User: The target is Protein Ves from Roseobacteraceae: MPTPWKNGGGLTREIASHSNIDDIHWRLSIADVDRDGPFSCFPGLSRILTVIEGNGMTLHTDDATLSAQPHQPLAFAGDLPVTGRLIDGPVRNFNLIFDPQHVRPSVRLHQGPQTLNLAPADHAVHCLNGTVDLNGTTLNPGDTALITSGDIYMPDKTEIICVTL

The starting design is an 83-residue minibinder: MSEDAERRRSFFRRVIERILRDSGASDPDAPRDEADPSDPFILVIRYEDTGDGRYFRIYVYTLPDGNQVFSFSGELKDRPPAV

Backbone model:
Amino acid sequence: MPTPWKNGGGLTREIASHSNIDDIHWRLSIADVDRDGPFSCFPGLSRILTVIEGNGMTLHTDDATLSAQPHQPLAFAGDLPVTGRLIDGPVRNFNLIFDPQHVRPSVRLHQGPQTLNLAPADHAVHCLNGTVDLNGTTLNPGDTALITSGDIYMPDKTEIICVTL
Amino acid sequence: MSEDAERRRSFFRRVIERILRDSGASDPDAPRDEADPSDPFILVIRYEDTGDGRYFRIYVYTLPDGNQVFSFSGELKDRPPAV
Repeated sequence: MPTPWKNGGGLTREIASHSNIDDIHWRLSIADVDRDGPFSCFPGLSRILTVIEGNGMTLHTDDATLSAQPHQPLAFAGDLPVTGRLIDGPVRNFNLIFDPQHVRPSVRLHQGPQTLNLAPADHAVHCLNGTVDLNGTTLNPGDTALITSGDIYMPDKTEIICVTL
Repeated sequence: MSEDAERRRSFFRRVIERILRDSGASDPDAPRDEADPSDPFILVIRYEDTGDGRYFRIYVYTLPDGNQVFSFSGELKDRPPAV
């Protein structure tokens, strides 16, 4: 078991990103956060944060408190100075950071049983629970698929995040 | 295919093609028009934490003929601060 986080955040993993030499367009990441602390600032960018494990967290600003409830995407400006406060234990967060001048994304959670049709676009599909099938390709919990179109076959007790960029 | 669809697909396709090239999974001698534009283009990305604050990525790509290619980032990456 890794030691507790020691300096105000947690550790992240980059899933995928797209950027120019000087400009990030978008970045997907998964972070483990085990203590309260300040968020990094990303001037000119926007964030959509989804708590995918744990009981959620609150984001405290000078003027307001935002609530990041489990499995409910929360959008906020990347330059907003916020301090995160955990609700009853650590969380795992799925993060999209993006430049709104280059992409207009959506982040949606879906639960089985159902079949989803992905119209042609750039999609990132992250599997949260169970196992789903994307056009014959198996996606297990923790996997992320980059896909431009197709069908997602979702059995009962499955859940995904679908990012359309 | 329309120019808008081509443009949108070129971002994700370029990202996926770069990953496969850098990992050694692509065939540089394959004809450039071999892929059917209507075929789904799927890249699966999986993470493995090493337990020492680092991680690496595993890529799984399904070719048009249905065969899978497994590749991994040869680069062990530090996990940066989350927030």

Where do they meet?

Model: The binder's first strand pairs with the target strand carrying T144 and L146. Its first helix rests on target H18, W26 and L146, and its tail reaches target F39 and S40. Every structure and outcome here is a computational prediction, not a measurement.

User: With that design as the baseline, what does L43G do? Binder L43 lies against target L146, and their backbones hydrogen-bond.

Model: The modelled interface deteriorates sharply, leaving no reliable pose. Glycine removes the hydrophobic side chain and probably loosens the pairing strand.

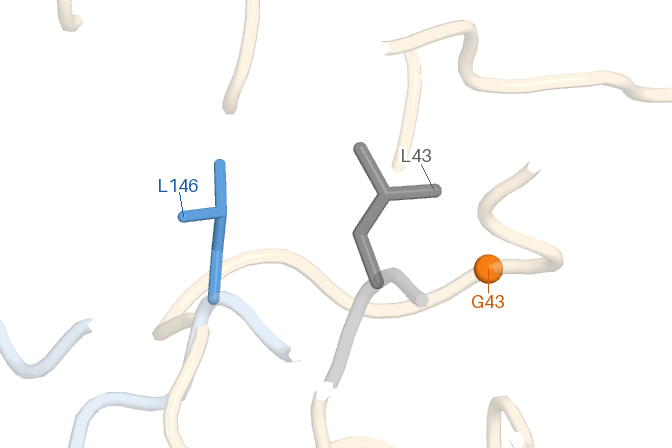
L43G is overlaid on the baseline pose near target L146, with the old side chain gray, the new residue orange and target residues blue. In every panel, a dashed line is a polar contact in that particular model; the text goes by what most predictions agree on, which may be fewer bonds.

User: What about R9K, where the binder helix grazes target D122 and T148?

Model: The modelled interface is essentially unchanged, so the baseline stays. Lysine still brushes target D122, and keeping the charge at a peripheral position probably disturbs little.

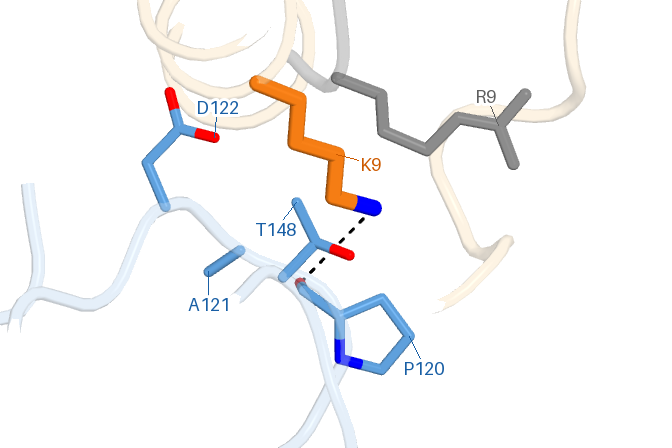
R9K is shown with target P120, A121, D122 and T148.

User: And R8P, F41Y, L43Q and R79Q together? Of these binder residues, only L43 makes substantial contact, with target L146.

Model: This candidate's modelled interface deteriorates, and its placement is uncertain. Proline may disrupt the helix, and polar glutamine may suit target L146 poorly, but no single mutation can be blamed.

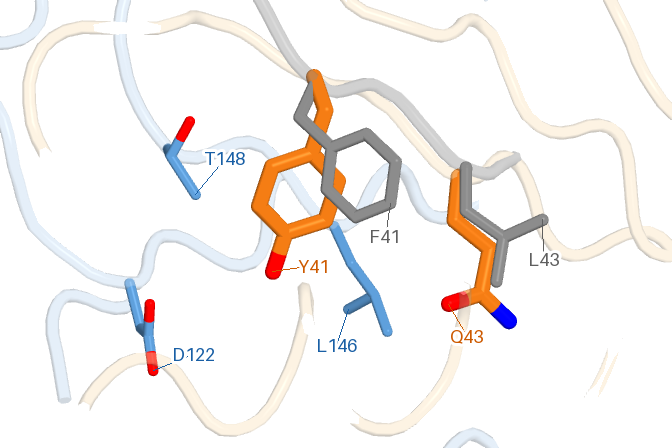
L43Q and F41Y appear with target D122, L146 and T148.

User: Binder V44 sits against target L139 and D143. How does V44L fare?

Model: The modelled interface deteriorates, with no dependable contacts to inspect. Valine's compact, beta-branched shape favors strands and may fit here better than the longer leucine.

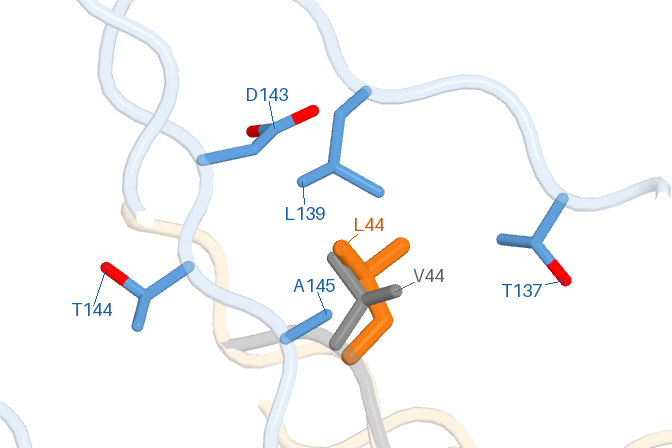
V44L is drawn with target T137, L139 and D143 through A145.

User: What happens with I42P? Binder I42 nestles against target L134, T137 and I147.

Model: The modelled interface deteriorates, and no clear pose emerges. Proline lacks a backbone amide hydrogen and fits strands poorly, so it probably distorts this segment while sacrificing hydrophobic contact.

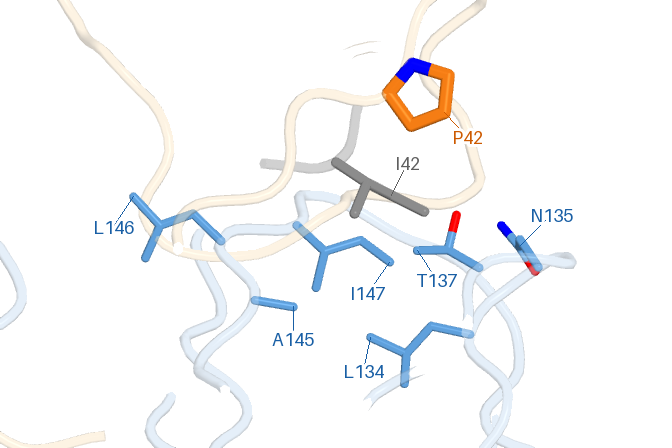
I42P is overlaid on the baseline pose near target L134, T137 and I147.

User: Consider V15K, F41I, R46Q and D49A. Binder V15 touches target H18, binder F41 skims target L146 through T148, and binder R46 and D49 form salt bridges with target D143 and R13, respectively.

Model: Together they make the modelled interface deteriorate, leaving the pose unresolved. Removing both salt bridges could hurt, as could charging a hydrophobic helix position, but these effects cannot be separated.

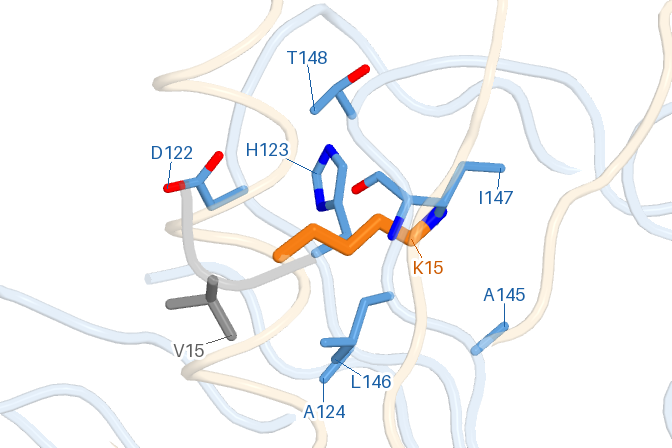
V15K is overlaid on the baseline pose with target D122, H123 and L146.

User: How about R79N with V83Y in the tail? Binder R79 grazes target L11 and T12, while binder V83 touches target G9 and F39 and hydrogen-bonds to S40.

Model: The modelled interface holds about level, and neither mutation is kept. Binder N79 has no lasting contact, while Y83 lies against target V33, P38, F39 and M57. Its aromatic packing may offset the lost hydrogen bonds.

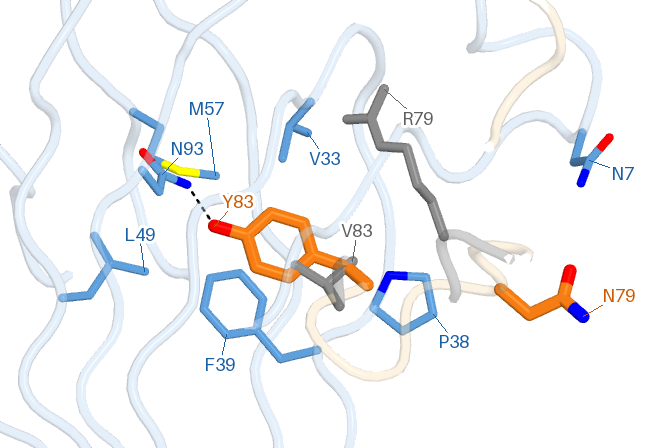
V83Y and R79N appear with target V33, P38, F39 and M57.

User: What does V15I do, where the binder helix meets target H18?

Model: The modelled interface improves, and this candidate becomes the baseline. Binder I15 now contacts target W26 and L146, and binder R57 gains packing against target I15. The extra carbon probably helps the helix reach a hydrophobic patch.

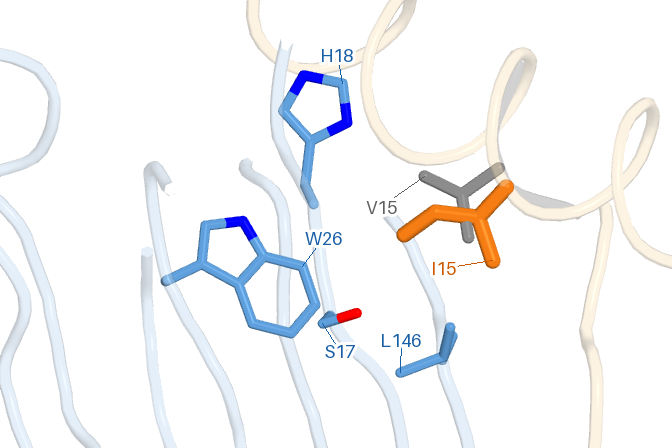
V15I is shown with target S17, H18, W26 and L146.

User: What of I42W, V44L, A82N and V83L? The binder's strand positions face target L134 and L139. In this baseline, binder A82 touches target G10 and L11, and binder V83 meets target S40, F42 and R47.

Model: The modelled interface deteriorates severely, without a trustworthy pose. V44L is already unfavorable alone, and bulky tryptophan may crowd the strand further, though the tail mutations could contribute.

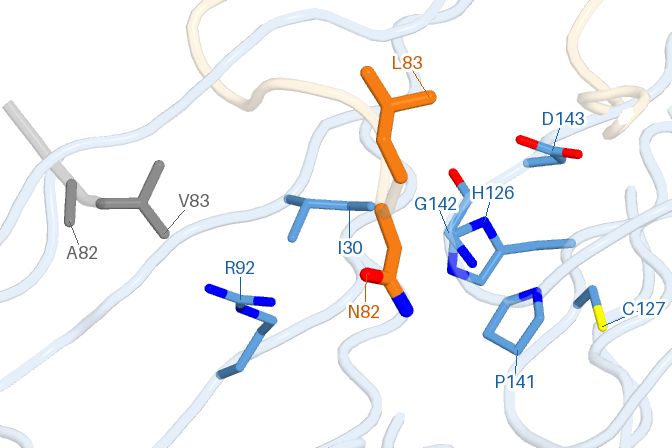
A82N and V83L are overlaid on the baseline pose with target I30, R92, H126 and D143.

User: And R79Q alone? Binder R79 now hydrogen-bonds to target L11, lies against the like-charged target R13, and forms a salt bridge with target D32.

Model: The modelled interface deteriorates. Binder Q79 pairs its backbone with target T12, but the salt bridge disappears. Despite some gains elsewhere, binder F12, I15 and Y47 lose packing against target I147, L146 and I30, respectively. These losses together may explain the result.

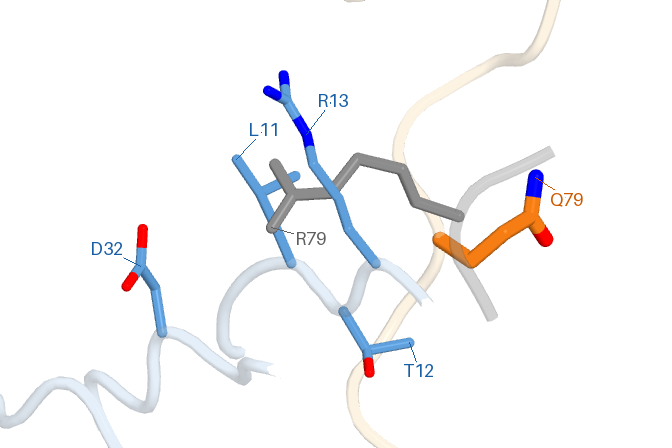
R79Q is drawn with target L11, T12, R13 and D32.

User: Suppose R18H, R79S, P80T and V83I come together. Binder R18 hydrogen-bonds to the backbone of target S17, binder P80 pairs with target T12, and binder R79 and V83 sit as just described.

Model: Here the modelled interface improves, and all four enter the baseline. Binder H18 rests on target S17, binder S79 takes over the pairing with target T12, and binder T80 makes only glancing contact. Binder I83 meets target V33 and F39, with backbone hydrogen bonds to S40 and R47.

The pose also shifts, bringing binder R7 onto target P120 and moving binder F11 from target H18 to L146 and T148. This repacking may outweigh the lost salt bridge, though no mutation earns the credit alone.

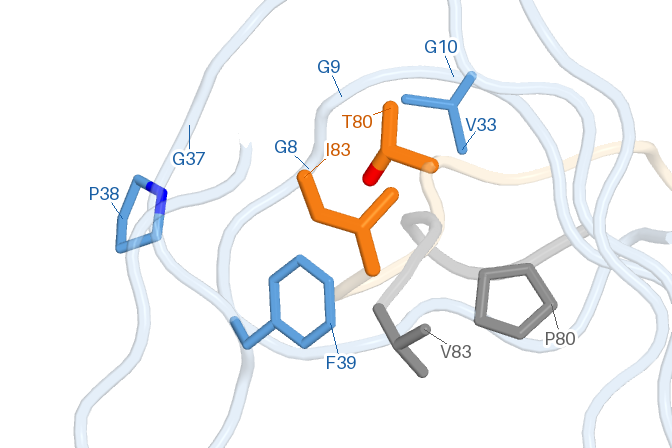
V83I and P80T appear with target G9, G10, V33 and F39.

User: What about R7N, I45H, Y55I and P81H? Binder R7 touches target P120, A121 and T148. Binder I45 contacts target I15 and L146 and pairs with T144. Binder Y55 leans on target R13, while binder P81 hardly engages.

Model: A large deterioration of the modelled interface follows, with no settled pose. Polar histidine between hydrophobic target residues is one plausible cause, and lost helix or aromatic contacts are others.

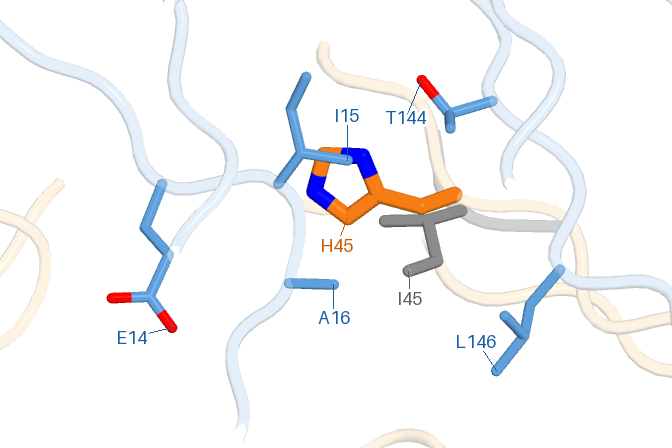
I45H is shown with target I15, T144 and L146.

User: How do D78Y and P81D fare? Binder D78 touches target L11 and forms a salt bridge with R13, while binder P81 skims target G10 and T12.

Model: The modelled interface improves, so both join the baseline. Binder Y78 spreads over target L11, T12 and R13, and binder D81 makes a backbone hydrogen bond with target S40. Binder Y55 and R57 gain polar contacts around target E14 and I15, while binder I45 and Y47 lose contacts there. The ring's broad surface may more than replace the salt bridge, but either mutation could be responsible.

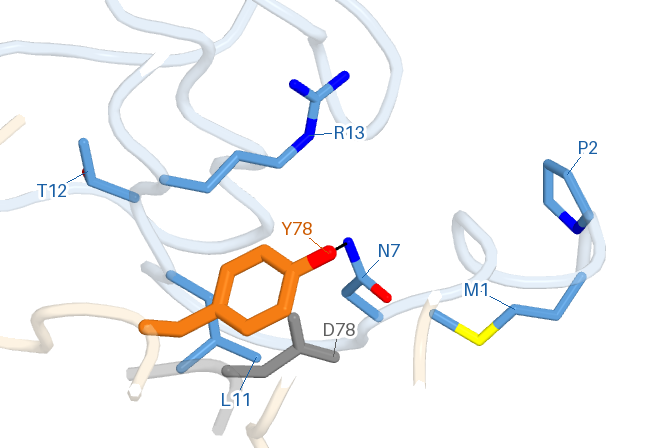
D78Y is drawn with target L11, T12 and R13.

User: And I42F with I83V? Binder I42 contacts target L134 and I147, and binder I83 contacts target V33, F39 and R47.

Model: The modelled interface deteriorates greatly, and the candidate cannot be placed reliably. Earlier baselines accommodate V83, so crowding by phenylalanine is the likelier cause, though it is not isolated.

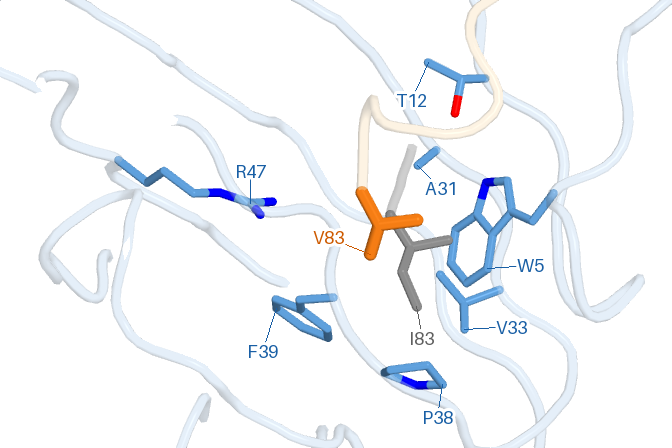
I83V appears with target V33, F39 and R47.

User: What does T80A do? Binder T80 only brushes target G10 and L11.

Model: It leaves the modelled interface about the same, and the baseline keeps threonine. Alanine brushes the same residues, suggesting that this side chain contributes little.

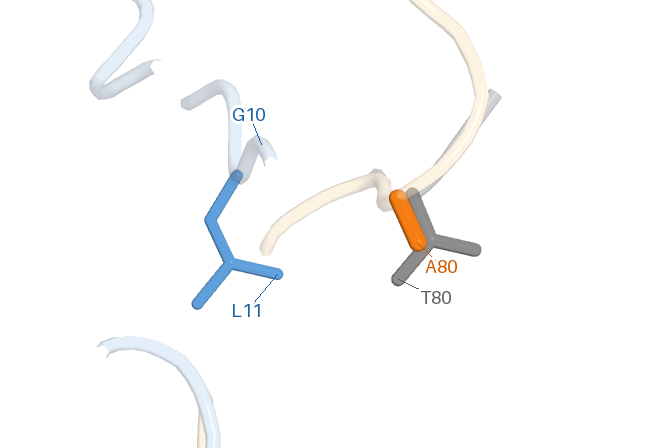
T80A is shown with target G10 and L11.

User: Which design comes out best overall?

Model: The best carries V15I, R18H, D78Y, R79S, P80T, P81D and V83I, and its modelled interface is confidently placed and greatly improved over the start: MSEDAERRRSFFRRIIEHILRDSGASDPDAPRDEADPSDPFILVIRYEDTGDGRYFRIYVYTLPDGNQVFSFSGELKYSTDAI

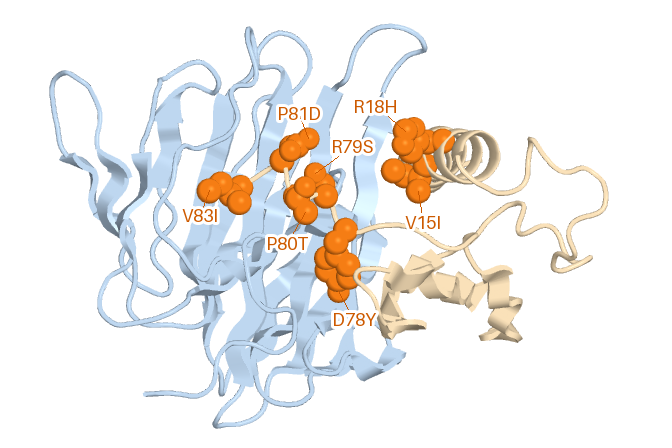
The final complex shows the target in pale blue and the binder in pale orange, with side chains that differ from the start as orange spheres.

User: What does this target want from a binder?

Model: The predictions favor an aliphatic binder strand, I42, L43, V44 and I45, paired with target T144 and L146, with binder R46 beside target D143. They disfavor proline at 42, glycine at 43 and leucine at 44. Aromatics at 42 and polar residues at 43 or 45 also look risky, though that evidence comes from combined mutations.

On the binder helix, they favor isoleucine at 15 against target W26 and L146, alongside binder F11 and F12. The tail accepts more variety. Its preferred combination includes an aromatic at 78 over target L11 through R13, serine at 79 pairing its backbone with target T12, and isoleucine at 83 against target V33 and F39.